# Mutating a minibinder against a Nocardia transcriptional regulator

The target is a y4mF-family transcriptional regulator from Nocardia farcinica, or possibly one domain of it.

Target sequence: MTEWQHVGELTRQVAAELRVQRAALDWTQQDLAQRVGIPHDALARIEACGSSIDLDLLTRFAAVFALDPPDFLAAAIRNSEQRLRDGNLYLPDGSLDPVQVSVAPPSKEHLAMLRATREERKRQRGE

Starting binder, 64 residues: SPSAIEKHKEKLESMTLNERLEFLMYRILLIFADPDYDEEEREEAVEEYEEAAAEVIRAYIRSQ

Co-folded model of the target and the binder:
């Protein structure tokens, strides 16, 4: 499996949720970092998808928001679903790309399925 | 036919808890990104992966 990014999907979904949750509380990025107990620049890298989140940090974020960790993750997943419905697949650098799903070759298993579908349509047209 | 989790059982058993969580989140991304996925099957598959991810988190907490 080829990956275009330095962080995994956990980091991407949770980073987006951190911004949502802290905004709902009217907290700055620095406010959240202080409550979690990490340096502000470390949180900034996490939210920019430049650093990974692990299980320890996930549970600490959830606790600061007064959420059960599985519920915090579920919220991140469901909000991510809505973001993908409004946009396209993530680029390797972690940014959202409005490019059509059917042409992007991200190094994901879905790419193989999209390629197979496209090739079948071409063969049906061209014989 | 076997559930989506059952297909990956051996691979998951060889992973650390962090690796399992990353794998499960990646599978959910693939489902969300598929424009041709059947809506009912999609919701069932996402729920299955989401529950598996929740259990990884609970296992981590128990190990602390």

The site is mostly helical, with greasy target residues such as Leu10, Leu55, Leu73 and Ile77 lying among charged ones such as Glu9 and Glu81. The binder meets it with its second and third helices. Every structure and outcome here comes from a computer model, and none is measured. Each mutant alters the working design, the best binder so far.

## Leu21Lys and Leu30Gly

What happens when two leucines become lysine and glycine? The mutant ranks far lower, with no reliable pose. Binder Leu21 normally rests on the target's Leu10 and Leu55, and Leu30 on its His110. Burying a charge or loosening a helix with glycine could each be costly.

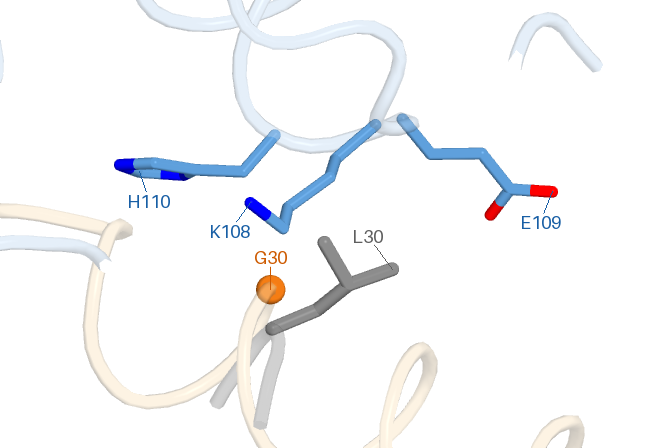
Leu30Gly laid onto the earlier pose near target Lys108, Glu109 and His110, with the old side chain gray, the new one orange and target residues blue. Throughout, dashed lines are the polar contacts of just the one model drawn; the text follows the consensus of the predictions, so the two can differ.

## Leu21Met and Val56Trp

Can methionine and tryptophan stand in for leucine and valine? They are predicted to be very damaging, and the model cannot place the binder. Methionine keeps position 21 greasy, but Val56 only grazes the target's Leu55, and its slot may be too small for tryptophan.

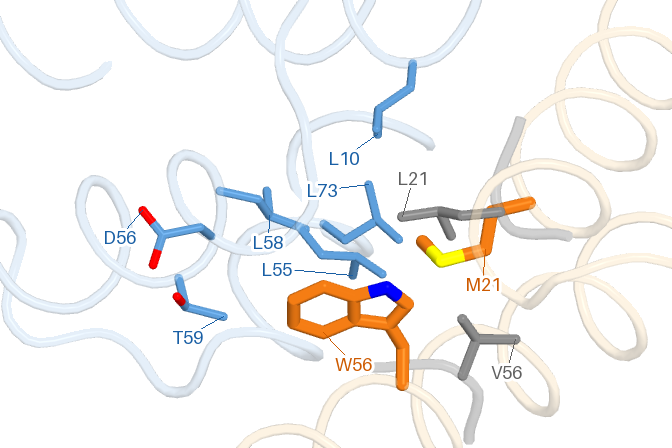
Leu21Met and Val56Trp laid onto the earlier pose near target Leu10, Leu55 and Leu73.

## Ala33Ile and Ile57Trp

How do two larger hydrophobic residues fare? This is a much poorer predicted binder. Ile33 newly reaches the target's Leu84 and Leu96. Trp57 hydrogen-bonds to target Thr59 but gives up Ile57's contact with Pro70. The binder shifts and its Tyr60 leaves Thr59, suggesting that the bulk displaces it.

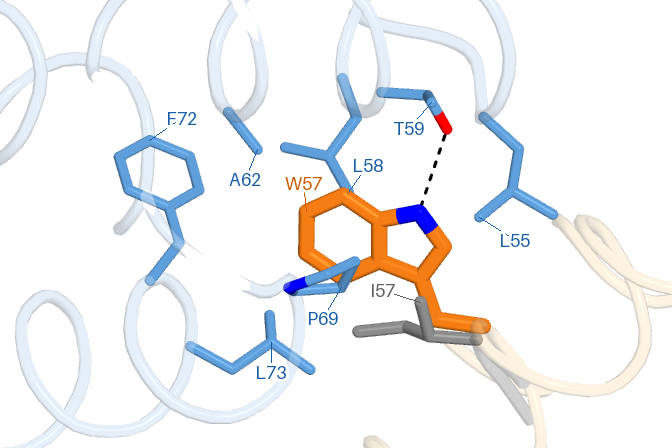
Ile57Trp among target Leu55, Leu58, Thr59, Pro69 and Leu73.

## Glu22Val and Leu30Pro

What do valine and proline do in the second helix? They are expected to hurt badly, leaving no trustworthy pose. Valine cannot make Glu22's hydrogen bonds to the backbone of target Glu9 and Leu10, and proline may disrupt the helix.

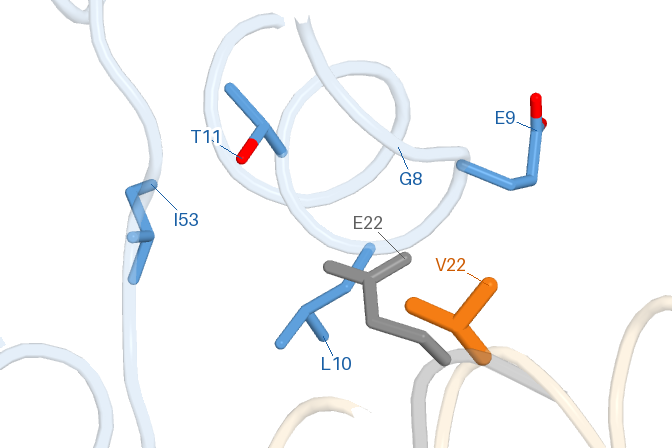
Glu22Val laid onto the earlier pose beside target Gly8, Glu9 and Leu10.

## Leu30Lys and Ala33Gly

How about lysine at 30 and glycine at 33? The pair is predicted to be tolerated, without gain, and is not kept. Lys30 lets go of the target's His110, while Gly33 forms a backbone hydrogen bond with its Leu96. The pose shifts, breaking binder Arg42's salt bridge to target Glu81. Leucine seems dispensable at 30.

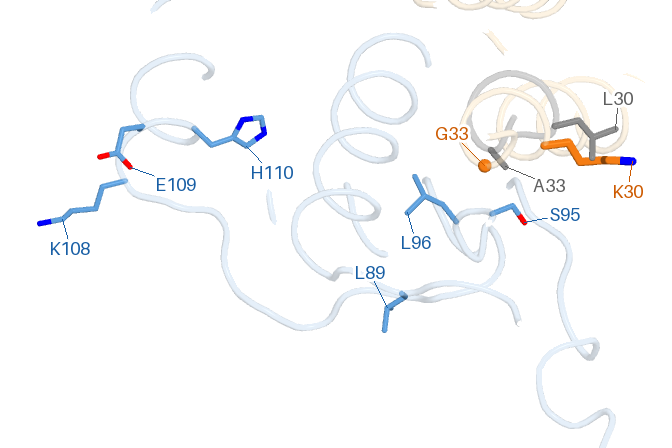
Ala33Gly and Leu30Lys with target Leu96 and His110.

## Glu47Phe and Ala53Asp

What if the third helix trades one acid for another elsewhere? The mutant comes out far behind in the prediction, with its placement uncertain. Glu47 has no stable target contact to lose. Ala53 brushes the target's Leu73, so aspartate may put charge on a greasy surface.

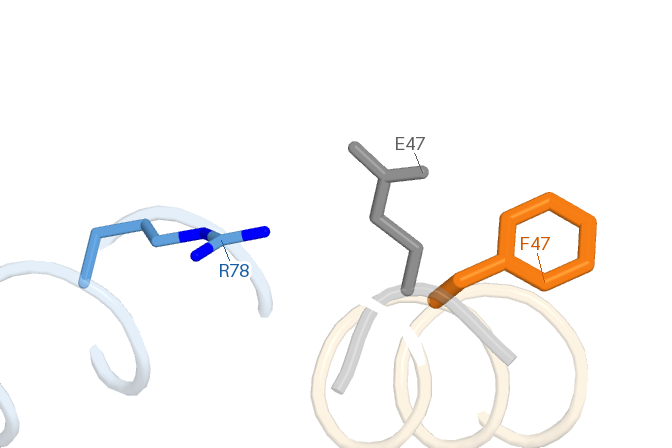
Glu47Phe laid onto the earlier pose near target Arg78.

## Leu21Trp and Ala33Tyr

Do aromatic rings suit these positions? The mutant ranks much lower and has no dependable pose. Ala33 makes no lasting target contact, whereas Leu21 lies against the target's Leu10 and Leu55, where tryptophan may not fit.

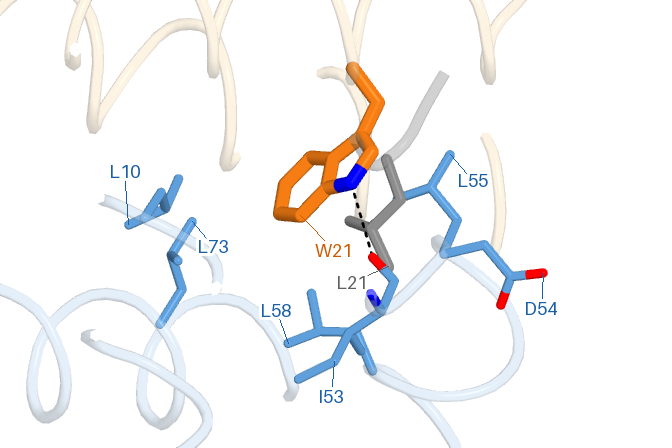
Leu21Trp with target Leu10, Leu55, Leu58 and Leu73.

## Leu21Thr and Ile57Leu

What about a small polar residue at 21 and an isomer at 57? They are expected to hurt, though less severely than the earlier losses. Both keep their target partners, and the shifted binder even gains polar bonds elsewhere. The contacts do not explain the drop, though a looser fit might.

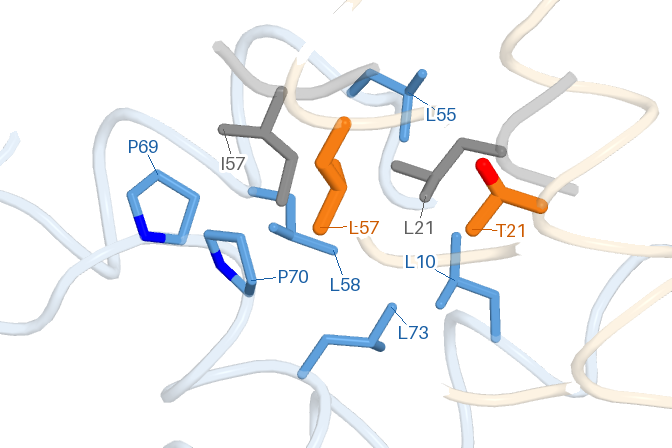
Ile57Leu and Leu21Thr with target Leu10, Leu55, Leu58, Pro69, Pro70 and Leu73.

## Glu13Ala and Arg42Leu

What follows from removing two charges? The mutant falls far behind in the prediction and finds no convincing pose. Binder Glu13 has no regular target partner. Arg42 pairs with target Glu81, but that bridge was lost harmlessly before, so the cause is unclear.

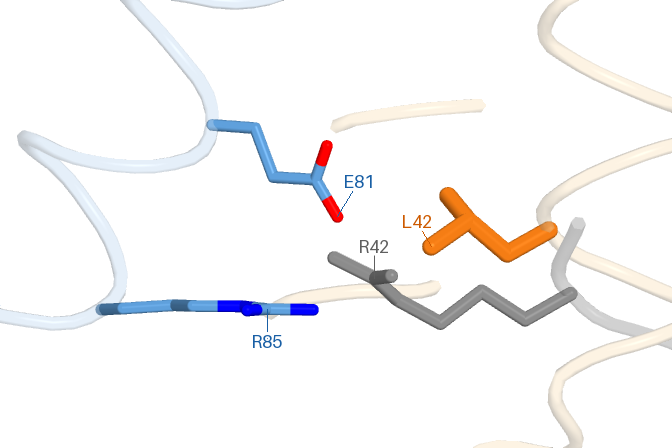
Arg42Leu laid onto the earlier pose near target Glu81 and Arg85.

## Leu17Lys and Val56Met

Can longer side chains serve at the edge of the target's Leu55? The result is a far poorer predicted binder. Lys17 leans on Leu55 more than leucine did, but Met56 makes no consistent contact and binder Asn18 stops packing there. Lysine may be a poor neighbor for this greasy spot.

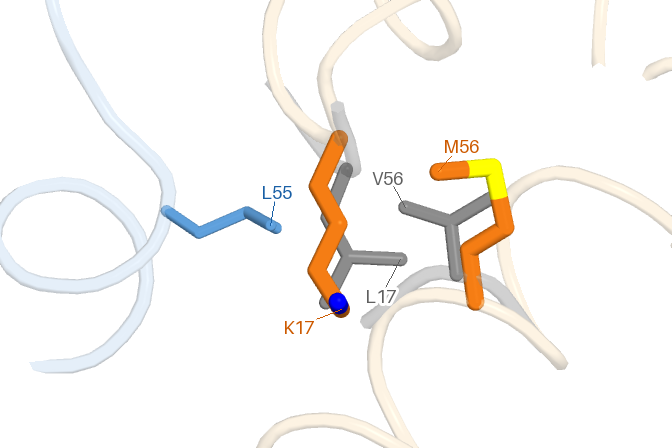
Leu17Lys and Val56Met near target Leu55, with the old binder laid onto the new pose.

## Asn18Met and Ile57Tyr

How do methionine and tyrosine perform here? They are predicted to be highly damaging. Met18 reaches the target's Leu10 but lacks Asn18's hydrogen bond to the Leu55 backbone. Tyr57 bonds to target Thr59 while abandoning Leu58 and Leu73. The binder shifts, and its Tyr60 and Ile61 lose contacts. As with tryptophan, a ring at 57 seems too bulky.

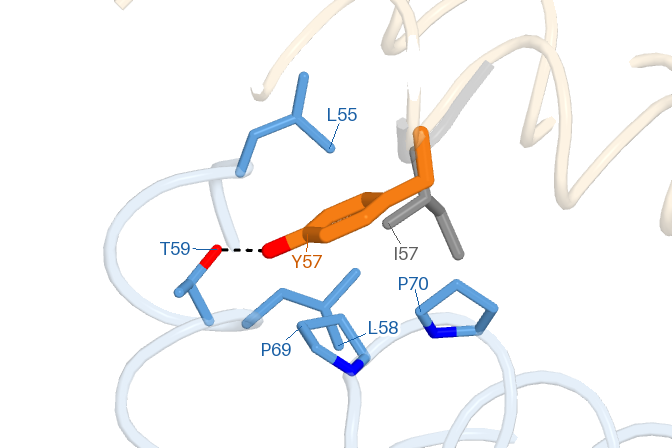
Ile57Tyr with target Leu55, Leu58, Thr59, Pro69 and Pro70, the old binder laid onto the new pose.

## Ser3Ala and Leu29Arg

What do alanine at 3 and arginine at 29 bring? The mutant ranks higher and becomes the working design. Position 3 stays off the interface. Leu29 lay against the target's Glu9, and Arg29 now forms a salt bridge with it, a plausible source of the gain. The pose also shifts, bringing binder Asp36 and Tyr37 to target Arg118, although Arg42 loses its bridge.

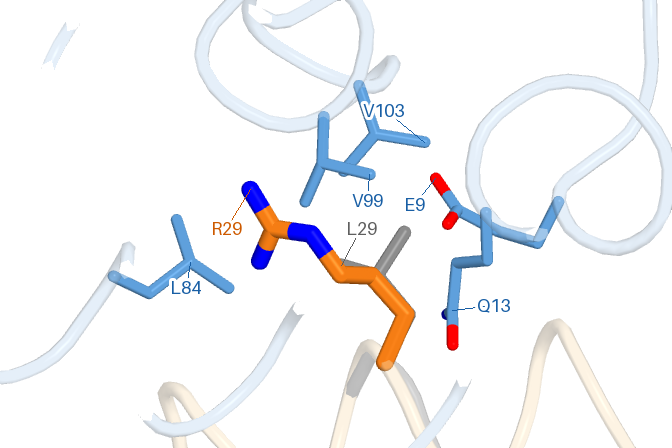
Leu29Arg with target Glu9, Leu84 and Val103, the old binder laid onto the new pose.

## Arg29Ile and Phe32Lys

What if the positive charge moves from 29 to 32? The prediction hardly changes, and the working design stays. Ile29 touches the target's Glu9 without a salt bridge, while Lys32 forms one with Glu81 and gives up Phe32's contact with Leu84. In the shifted pose, one bridge may offset the other.

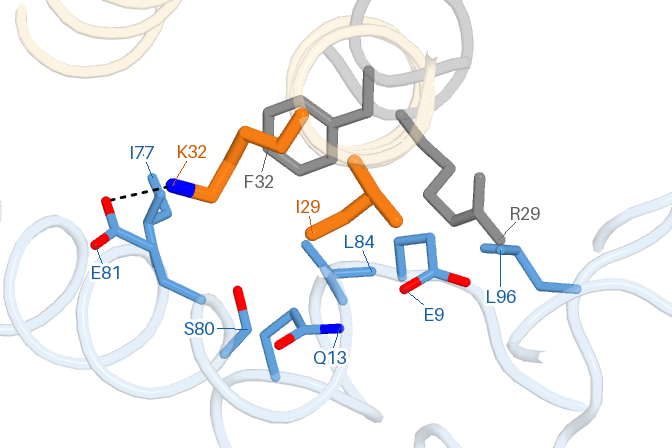
Arg29Ile and Phe32Lys with target Glu9, Ile77, Glu81 and Leu84.

## Tyr26Gln and Phe32Trp

What comes of removing one ring and enlarging another? The pair is expected to help, and both mutations carry forward. Gln26 leaves the target's His110 and makes only glancing contacts. Trp32 keeps phenylalanine's partners, target Glu81 and Leu84, adds Gln13, Ile77 and Ser80, and can hydrogen-bond to Glu81. That broader coverage is the likelier explanation.

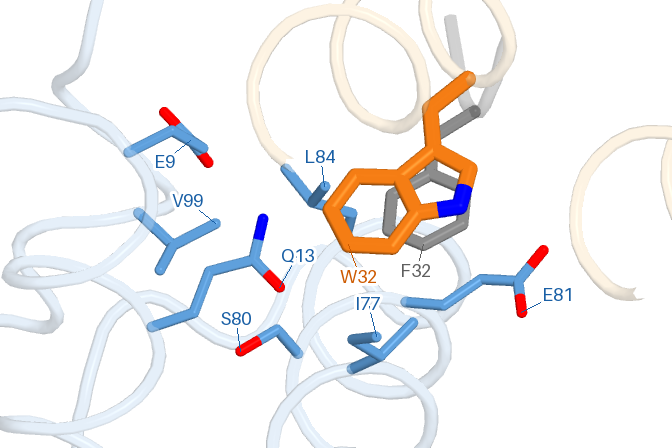
Phe32Trp with target Gln13, Ile77, Ser80, Glu81 and Leu84.

## Ser14Gly and Tyr60Trp

How do a loop glycine and a wider ring at 60 fare? This mutant comes out ahead in the prediction and takes over as the working design. Position 14 remains clear of the target. Trp60 covers the same target residues as tyrosine, Leu55, Asp56 and Thr59, perhaps more fully. Binder Ile57 also reaches Leu55, and Asp34 meets target Arg118. Neither mutation is tested alone.

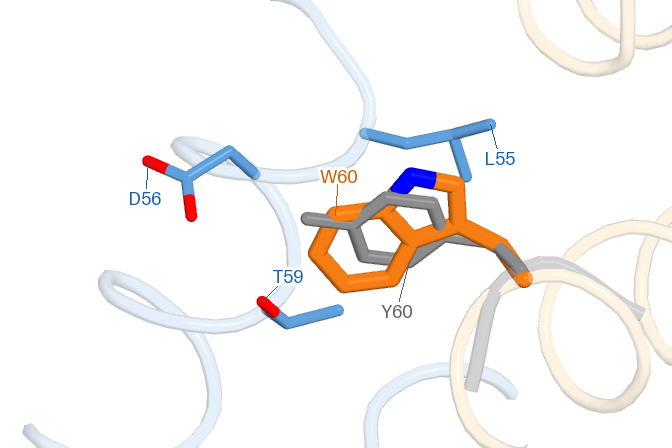
Tyr60Trp with target Leu55, Asp56 and Thr59.

## Met25Phe and Glu47Tyr

Is there room for rings at 25 and 47? The mutant ranks far lower and docks differently. Met25 spans the target's Glu9, Leu10, Gln13, Leu73 and Ile77, of which Phe25 keeps only Leu73. Tyr47 lands by target Pro105 and Pro106. The site may need methionine's flexibility, though both mutants with a ring at 47 fare badly too.

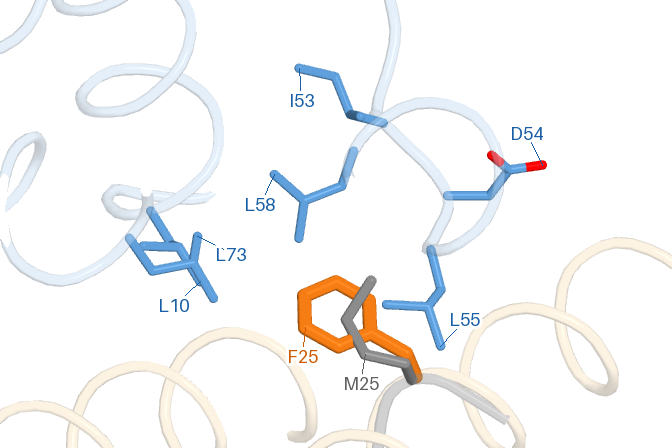
Met25Phe with target Leu10, Leu55, Leu58 and Leu73, the old binder laid onto the new pose.

## Asp36Glu and Glu50Lys

What about lengthening one acid and reversing another's charge? The mutant ranks about level and is set aside. Position 36 switches its salt bridge from the target's Arg118 to Arg115. Lys50 loses the bridge to target Arg78 but still lies on Ile77, and binder Arg42 pairs with Glu81 again. These exchanges may cancel.

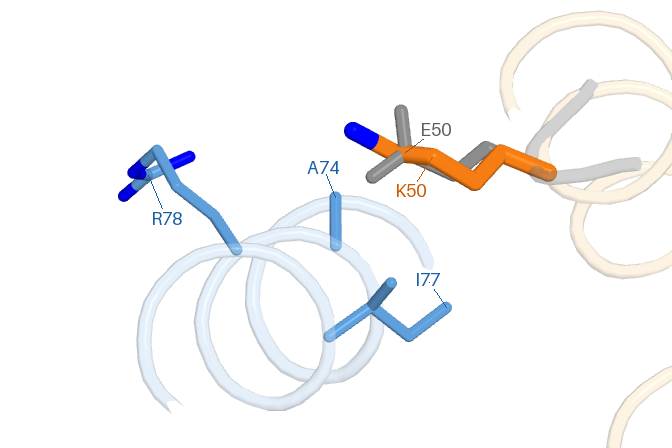
Glu50Lys with target Ala74, Ile77 and Arg78.

## Arg29Lys and Asp36Thr

Can lysine and threonine replace arginine and aspartate? They are predicted to be tolerated but no better, so neither is kept. Lys29 preserves the salt bridge to target Glu9, though near the like-charged Arg12. Thr36 trades its bridge to target Arg118 for packing and a backbone hydrogen bond, suggesting that an acid is optional here.

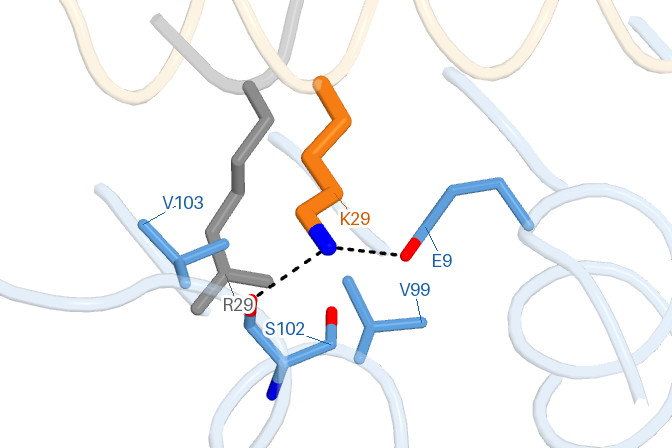
Arg29Lys with target Glu9, Val99, Ser102 and Val103.

## What this target wants

The best design carries Ser3Ala, Ser14Gly, Tyr26Gln, Leu29Arg, Phe32Trp and Tyr60Trp. It is a far better predicted binder than the start, with a confidently modelled interface.

Final sequence: SPAAIEKHKEKLEGMTLNERLEFLMQRIRLIWADPDYDEEEREEAVEEYEEAAAEVIRAWIRSQ

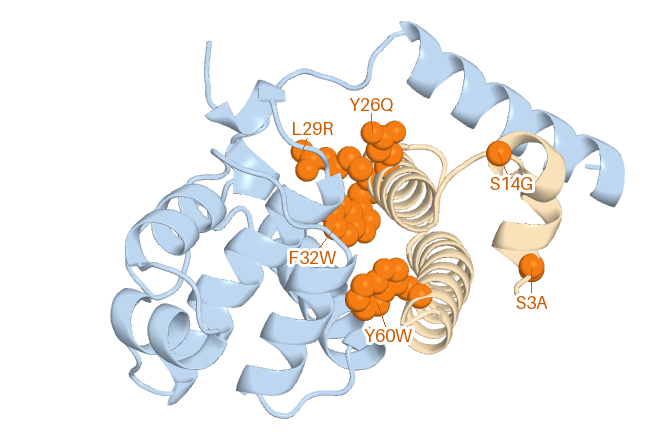
The final complex, with the target pale blue, the binder pale orange and the mutated side chains as orange spheres.

The predictions favor a core of medium-sized hydrophobic side chains: binder Leu21, Met25 and Ile57, set against the target's Leu10, Leu55, Leu73 and their neighbors. They also favor keeping binder Asn18 and Glu22, which hydrogen-bond to the target's backbone. Because mutations come in pairs, each position's role is an inference.

Large rings appear to belong on the flanks, with Trp32 over the target's Ile77 and Leu84, and Trp60 over its Leu55 and Thr59. Arginine or lysine at binder position 29 suits target Glu9, while the outer salt bridges seem interchangeable.

The predictions discourage rings at binder positions 21, 25, 47 and 57, longer side chains at 56, new charges against the greasy patch, and proline within the second helix. Extra contacts appear to be worth little when they push the core out of place.